Researcher: The target is the molybdopterin synthase sulfur carrier subunit.

Target sequence: MKVLYFAAVRDITQVESDDIQVSPNNSDPWTLTSLTDHLVSKYGEKLQKIIDHAMYAVNMEYVDKEDESKTQLSQNDEIAIIPPVSGG

Starting minibinder: SEIEEEMEELIKAARKALKELKKNPSRESRRAVIRVIVRIQRILDLIRELRAENGEEEYEDEEEEELIEELVALVRQMFAALELETQRRRQQ

Backbone model:
């Protein structure tokens, strides 16, 4: 799956996107919560606070915070992590 | 400049997408808003990169700053509209 980074998220990742493999051999399917945990593990705890206040969009569809743990991800999904707008 | 022209086009696109979301809430109108937000975030990131490359923290271009402020205000409105629409859909 492709994950797109913007603004404060991109400042931490230092890349505009990642290609992440959804392993078919893992015991549990990936969710947005699994993705968050993976990214925090990869990029550090600073990212957790930013993602807590960011919007997830899966294939350009907004996913509310309550639904993140229920939202299963597939290898062909495109995930945008859109942090709140900071003034310029 | 090309960046300022794109910002003006994005302002128009954001206003249109917001109006359509309010008029006809739907999967398509919500997706249109998300697409515009993504395009805006991308150009704002580009502007920050260009300013950093010049070794100056900012260029005092009044027109550019006005366009940035408008885009930021529109993104805030688009976020708020998406959140409100989500709450309405949860009301049974």
């Amino acid at each position: 799956m492709k994950v797109l980074y913007f603004a404060a998220v991109r400042d931490i990742t230092q890349v505009e996107s990642d290609d992440i493999q959804v392993s078919p051999n893992n015991s549990d399917p990936w969710t947005l919560t699994s993705l968050t945990d993976h990214l925090v593990s990869k990029y550090g705890e600073k990212l957790q606070k930013i993602i807590d206040h960011a919007m997830y969009a899966v294939n350009m569809e907004y996913v509310d915070k309550e639904d993140e743990s229920k939202t299963q991800l597939s290898q062909n999904d495109e995930i945008a992590i859109i942090p709140p707008v900071s003034g310029g | 400049s090309e960046i300022e022209e794109e910002m003006e086009e994005l302002i128009k696109a954001a206003r249109k997408a917001l109006k359509e979301l309010k008029k006809n809430p739907s999967r398509e109108s919500r997706r249109a808003v998300i697409r515009v937000i993504v395009r805006i975030q991308r150009i704002l990131d580009l502007i920050r990169e260009l300013r950093a490359e010049n070794g100056e923290e900012e260029y005092e271009d009044e027109e550019e700053e006005e366009l940035i402020e408008e885009l930021v205000a529109l993104v805030r409105q688009m976020f708020a509209a998406l959140e409100l629409e989500t709450q309405r859909r949860r009301q049974q």

No binder here has been made or tested; all structures and binding effects are predictions.

In the binder's second helix, R31 hydrogen-bonds to the backbone of target N59, lies against M60 and forms a salt bridge with E61. Binder R35 also touches target M60. Is the R31→A/R35→N mutant predicted to lose affinity?

Modeller: Yes, the predicted loss is large, so the starting design remains our reference, the best so far. Both new side chains only graze target M60, and binder R27 loses its bridge to target E61. The arginines probably secure this patch, though their shares cannot be separated.

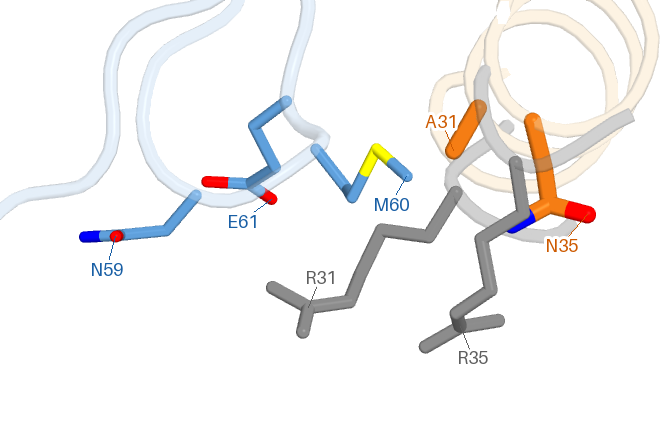
R31→A/R35→N, with old side chains in gray, new ones in orange, and target N59, M60 and E61 in blue. Here and below, any dashes link polar atoms that lie close in one sampled model; the text counts only contacts that most of the models share.

Researcher: Binder R42, in the same helix, only brushes target F6. Does R42→L strengthen predicted binding?

Modeller: No, modelled binding gets weaker. Leucine rests against target F6, but binder E49 loses its salt bridge with target R10. The added hydrophobic contact apparently does not repay what is lost.

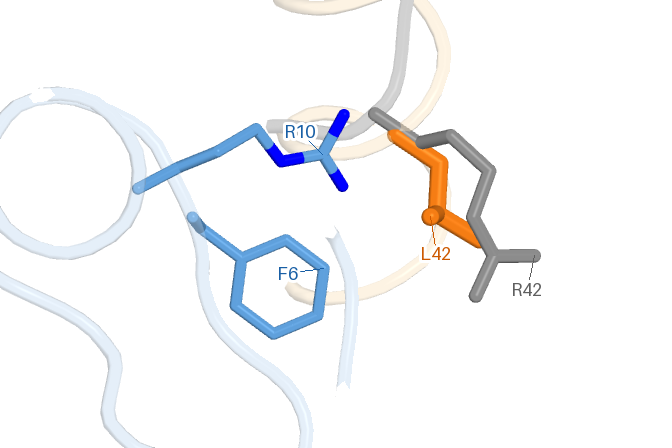
R42→L with target F6 and R10.

Researcher: Binder R27, in the second helix, pairs with target E61, while binder R90, in the third, pairs with target D64, E66 and D67. Up, down or flat: how is R27→Y/R90→Y expected to affect binding?

Modeller: Far down, in the prediction. Binder Y27 hydrogen-bonds to target E61 and binder Y90 to target D67, but the salt bridges at both positions vanish. These acidic residues probably prefer positively charged partners.

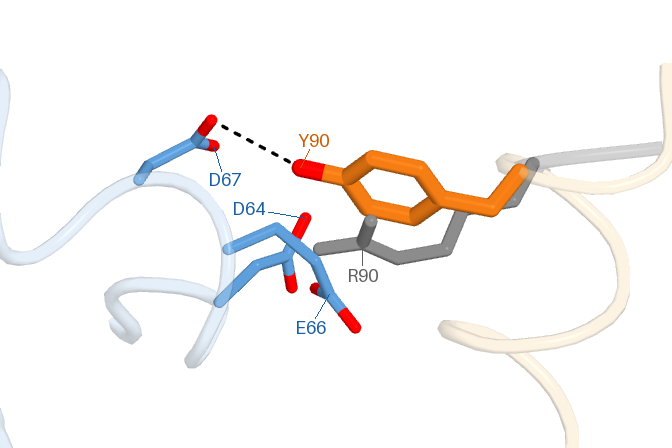
R90→Y with target D64, E66 and D67.

Researcher: Binder F79, in the third helix, sits against target M55 and I82. Combining a change there with one at R27, does R27→W/F79→L lose computed affinity?

Modeller: Yes, computed affinity falls. Binder W27 finds no lasting contact, and L79 keeps target M55 but misses I82. Target E61 also loses its bridge to binder R31. Lost charge pairing, reduced hydrophobic contact or both could be responsible.

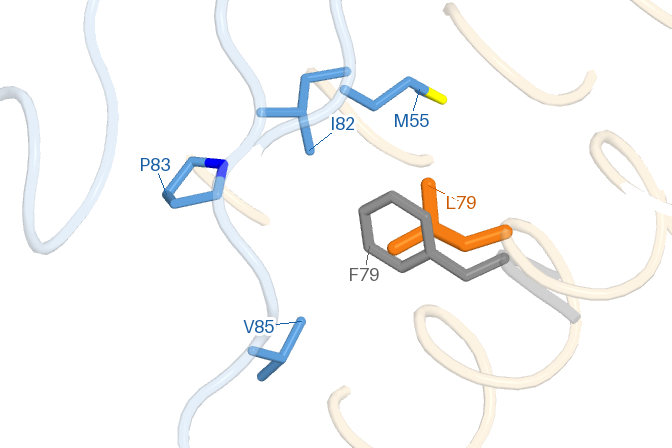
F79→L with target M55, I82, P83 and V85.

Researcher: Binder R90 faces that acidic cluster of target D64, E66 and D67. Does R90→K alone strengthen modelled binding?

Modeller: No, predicted binding stays about the same, and the reference is unchanged. Lysine makes the same salt bridges, which suggests that either positive side chain can serve.

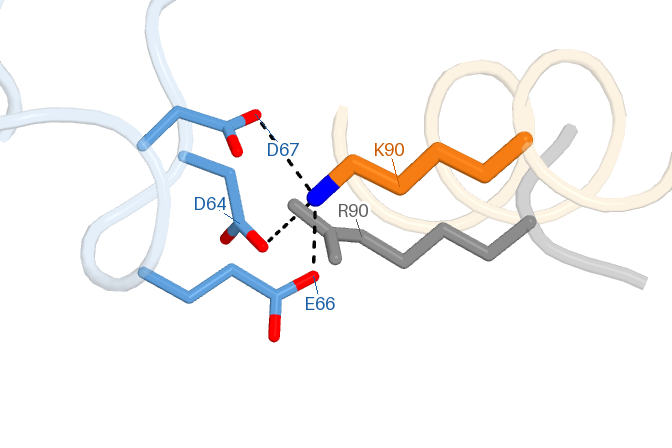
R90→K with target D64, E66 and D67.

Researcher: Binder D45, in the second helix, hydrogen-bonds to the backbone of target A7 and pairs with R10. With that lysine substitution included, is predicted binding up, down or flat for D45→Y/R90→K?

Modeller: Up, by the prediction, and this mutant becomes the reference. Binder Y45 lies along target A7 and R10 and hydrogen-bonds to D11, while binder K90 keeps its bridges. Since R90→K alone is neutral, tyrosine probably supplies the gain, its ring covering surface while its hydroxyl offers a polar contact.

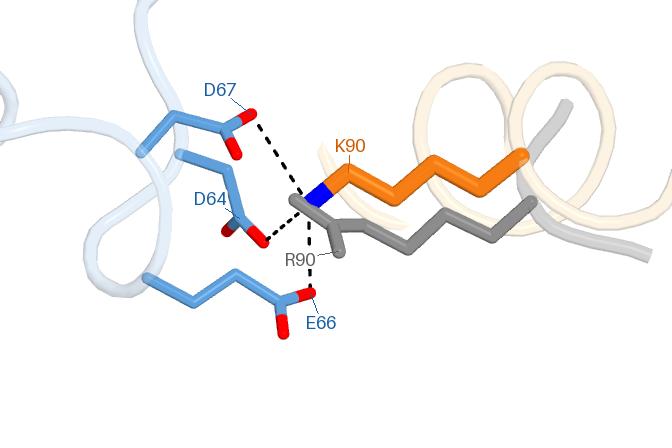
R90→K beside target D64, E66 and D67.

Researcher: In this reference, binder R27 still bridges to target E61, and binder R76, in the third helix, touches target G87. Is R27→L/R76→K expected to lose affinity?

Modeller: Yes, a loss is expected. Leucine touches target E61 but cannot pair with its charge, and lysine only skims target V85. The missing salt bridge is a plausible cause, although either substitution may contribute.

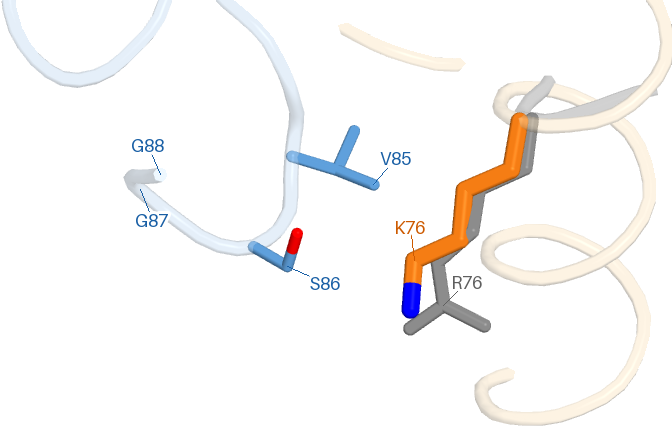
R76→K with target V85, S86, G87 and G88.

Researcher: Binder V38, in the second helix, meets target F6 and M60, and binder V75, in the third, meets target V85. Does V38→I/V75→I strengthen computed binding?

Modeller: No, computed binding is about level, so the valines stay. The isoleucines keep those contacts, and binder I37 and I38 now reach target I82. These hydrophobic sites seem to tolerate a little more bulk without rewarding it.

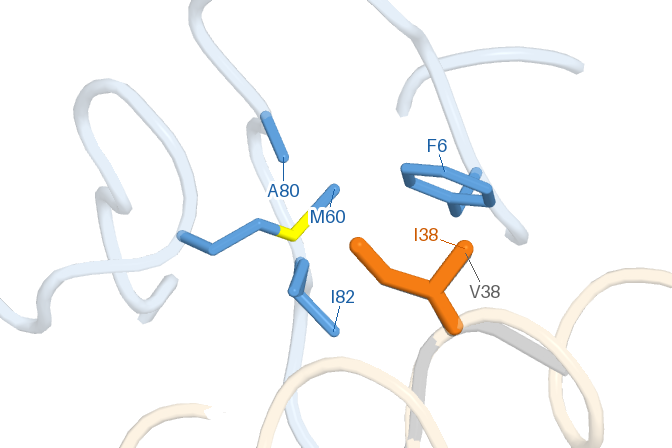
V38→I with target F6, M60, A80 and I82.

Researcher: Binder F79 now contacts target M55, I82, P83 and P84. Further along its helix, binder T86 touches target Y62 and D64. Up, down or flat: what is predicted for F79→T/T86→V?

Modeller: Predicted binding goes sharply down. Valine preserves the contacts at position 86, whereas binder T79 scarcely reaches target M55. Threonine is probably too short to replace the ring, though the loss of the hydroxyl at 86 may also matter.

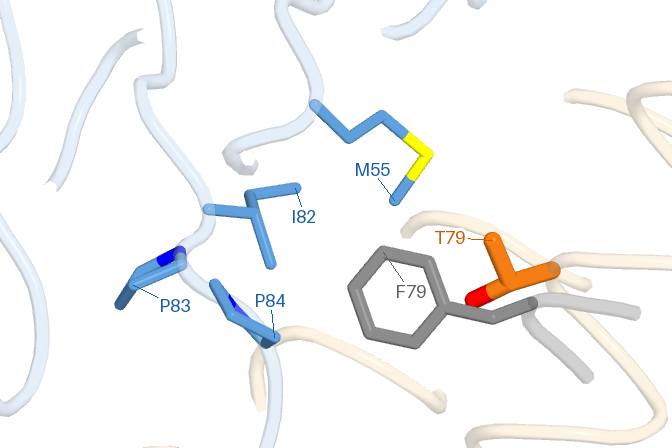
F79→T with target M55, I82, P83 and P84.

Researcher: At that same site, against the target's methionine, isoleucine and prolines, does F79→R strengthen predicted binding?

Modeller: Yes, it greatly strengthens predicted binding, and R79 joins Y45 and K90 in the reference. Arginine lies against target M55 and P84 and hydrogen-bonds to the backbone of target H53, I82 and P83. Its long stem likely preserves hydrophobic contact while its tip satisfies backbone carbonyls, which phenylalanine cannot do. A site lined with greasy side chains can still offer polar partners.

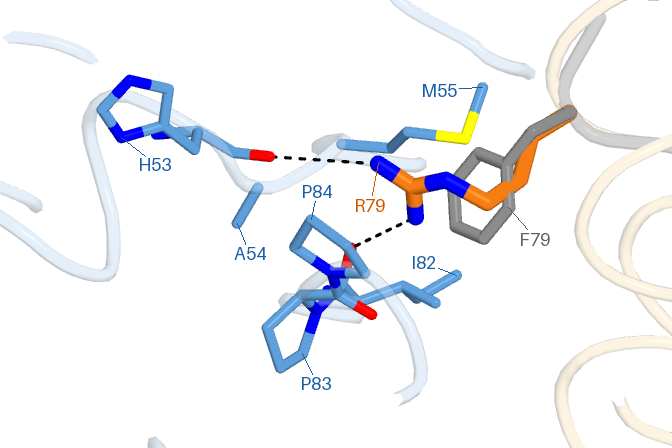
F79→R with target H53, M55, I82, P83 and P84.

Researcher: Binder I34, in the second helix, nestles among target A57, M60, Y62 and I82. Binder R76 now hydrogen-bonds to the backbone of target V85. Does I34→Y/R76→N lose modelled affinity?

Modeller: Yes, modelled affinity drops. Tyrosine trades target Y62 for A80, and asparagine loses the backbone bond. Binder R27, R31 and R35 also give up close contacts around target M60 and E61. The ring may disturb its neighbours, but the lost bond could matter too.

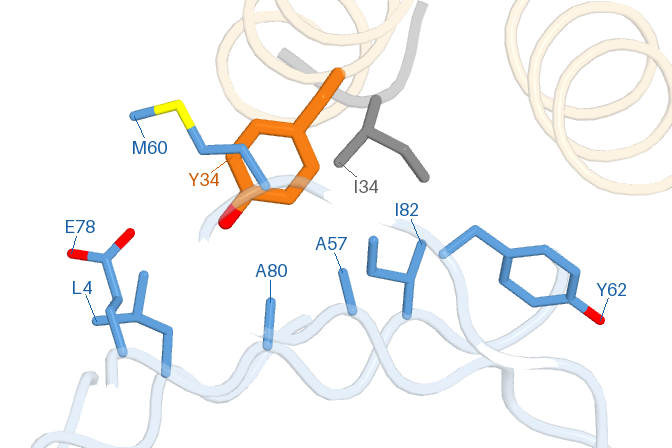
I34→Y with target A57, M60, Y62, A80 and I82.

Researcher: Binder K90 forms salt bridges with target D64, E66 and D67. Is K90→M expected to strengthen binding?

Modeller: No, binding is predicted to weaken. Methionine makes only glancing contact with target E66, and the bridges are gone. It is roughly as long as lysine, so charge is probably what this position needs.

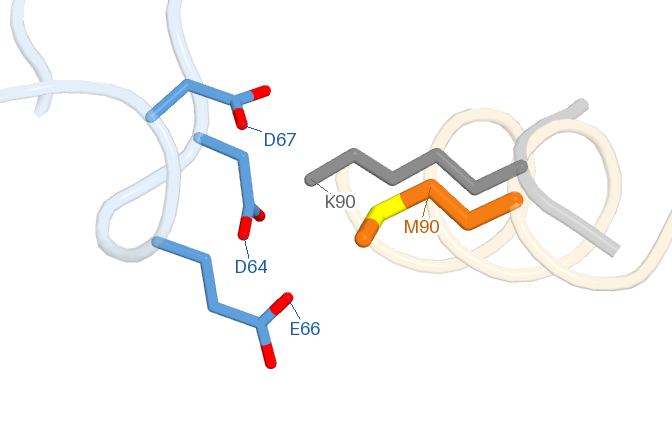
K90→M with target D64, E66 and D67.

Researcher: Binder E69, in the third helix, has no stable target contact, unlike I34 in its hydrophobic patch. Is computed binding up, down or flat for I34→Y/E69→R?

Modeller: Computed binding is down. Binder R69 finds no steady partner either, and tyrosine again swaps target Y62 for A80. Binder R27 and R31 sit less closely on target E61, and binder R79 loses its bond to target H53. That points toward the ring's bulk, without excluding an effect of the charge reversal.

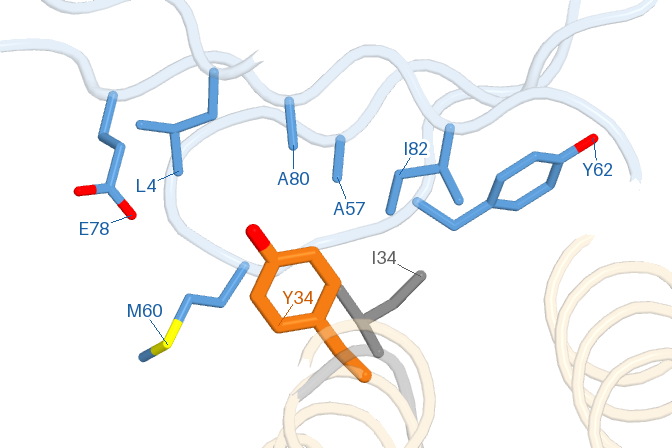
I34→Y among target A57, M60, Y62, A80 and I82.

Researcher: Binder K12, in the first helix, makes no lasting target contact, while R48, in the second, pairs with target D11. Does K12→R/R48→K lose predicted affinity?

Modeller: No, predicted affinity is preserved, and the reference stays. Binder R12 remains uninvolved, and K48 keeps the bridge to target D11. As at position 90, either positive residue seems adequate.

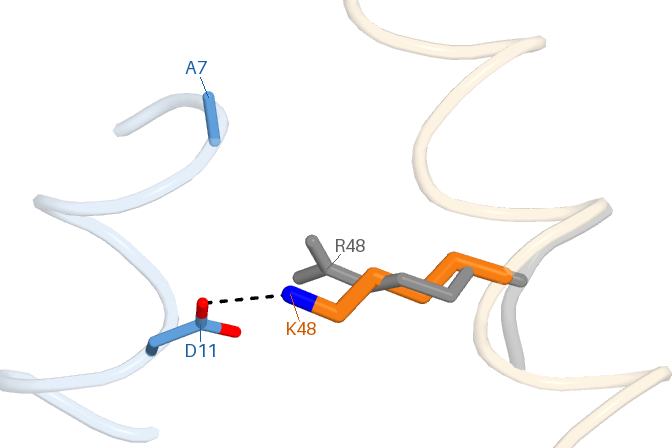
R48→K with target A7 and D11.

Researcher: Binder I34 and T86 both touch target Y62, and the threonine also meets target D64. Does I34→Y/T86→A strengthen modelled binding?

Modeller: No, modelled binding gets much weaker. Tyrosine keeps the isoleucine's partners and adds target A80, but alanine loses target Y62 and hardly reaches D64. The drop exceeds those of the other Y34 mutants, suggesting that the threonine's contacts are useful.

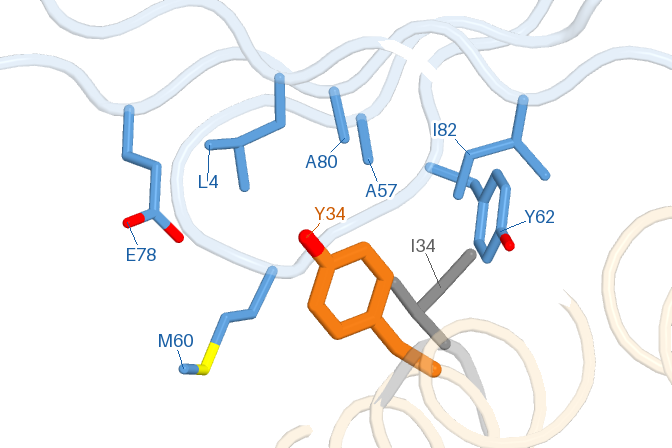
I34→Y beside target A57, M60, Y62, A80 and I82.

Researcher: Binder Y45 covers target A7 and R10 and hydrogen-bonds to D11, while binder K90 engages the acidic cluster. Up, down or flat: what is expected of Y45→M/K90→R?

Modeller: Expected binding is down. Methionine still touches target A7 and R10 but lacks the bond to D11. Arginine keeps the cluster's bridges, and the earlier exchange at 90 is neutral, so losing tyrosine is the likelier cause.

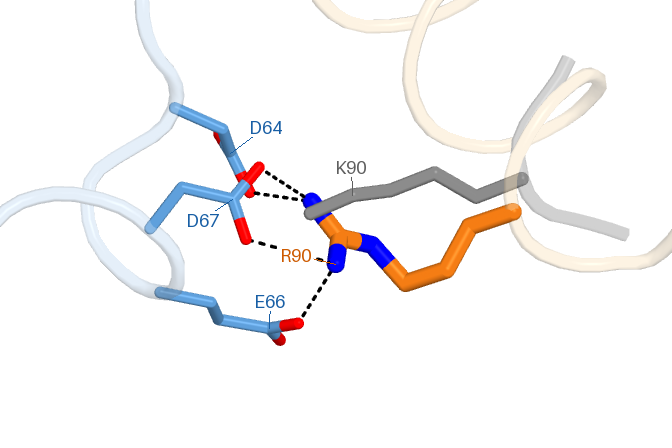
K90→R with target D64, E66 and D67.

Researcher: Binder E58, in a loop, just brushes target G88. Changing it along with that tyrosine, does Y45→L/E58→R lose computed affinity?

Modeller: Yes, computed affinity is lost. Leucine retains only target R10, and binder R58 has no persistent contact. Binder E49 regains its bridge to target R10, as it does with M45, but that apparently cannot replace the ring and hydroxyl. The loop substitution's share is unknown.

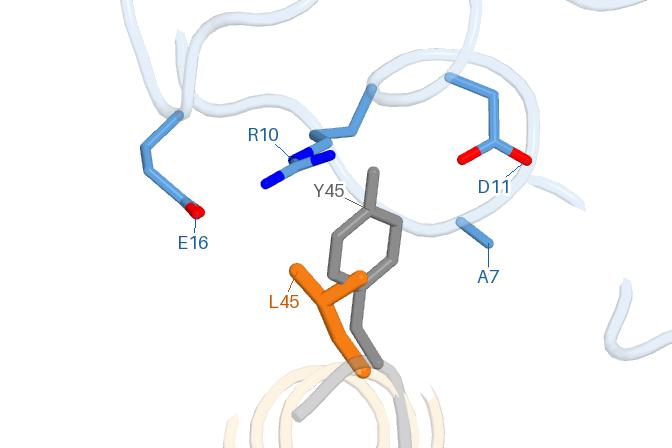
Y45→L with target A7, R10, D11 and E16.

Researcher: Binder R42 now rests on target F6, and binder L82, in the third helix, on target M55. Does R42→E/L82→R strengthen predicted binding?

Modeller: No, predicted binding is far weaker, and the binder shifts on the target. Glutamate still touches target F6, but binder R82 leaves target M55 for Y62, and binder I34 and R35 lose contacts. Putting charge against the methionine may unsettle the interface, though reversing the charge at 42 could also contribute.

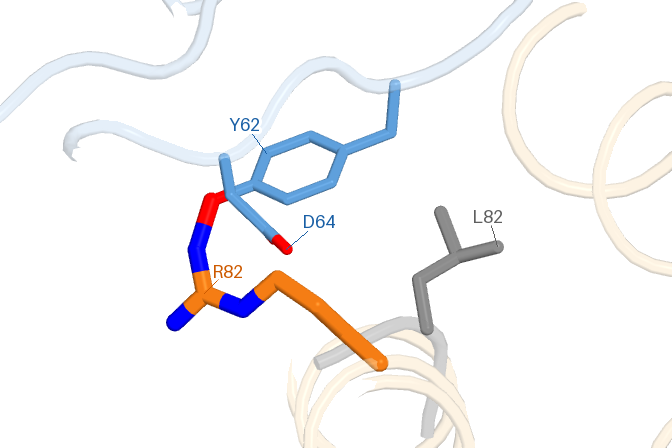
L82→R with target Y62 and D64.

Researcher: Which design comes out best overall?

Modeller: The one carrying D45→Y/F79→R/R90→K. It is predicted to bind far better than the start, and its interface is modelled with confidence.

Final sequence: SEIEEEMEELIKAARKALKELKKNPSRESRRAVIRVIVRIQRILYLIRELRAENGEEEYEDEEEEELIEELVALVRQMRAALELETQRRKQQ

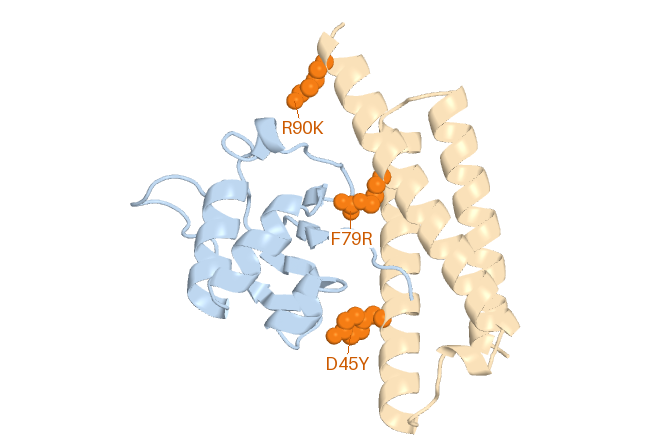
The final complex, with the target in pale blue, the binder in pale orange, and the side chains from D45→Y/F79→R/R90→K as orange spheres.

Researcher: What does this target want from a binder?

Modeller: The predictions favor a hydrophobic centre on the binder's second and third helices. Binder I34, V38 and L82 cover the patch around target F6, M55, M60 and I82, while binder V72 and V75 meet target V85. They also favor side chains that combine surface contact with hydrogen bonding: arginine at binder 79, reaching the backbone of target H53, I82 and P83, and tyrosine at binder 45, spanning target A7, R10 and D11.

Around that centre, they favor positive charge facing the target's acids: binder R27 and R31 near target E61, and lysine or arginine at binder 48 for target D11 and at binder 90 for target D64, E66 and D67. Binder R35, R42, R76 and T86 look worth keeping.

They argue against removing those charges, shortening binder 79 or 86, replacing Y45 with methionine or leucine, and placing tyrosine at 34 or arginine at 82. Most of those warnings come from paired substitutions, so the blame on any single position remains an inference.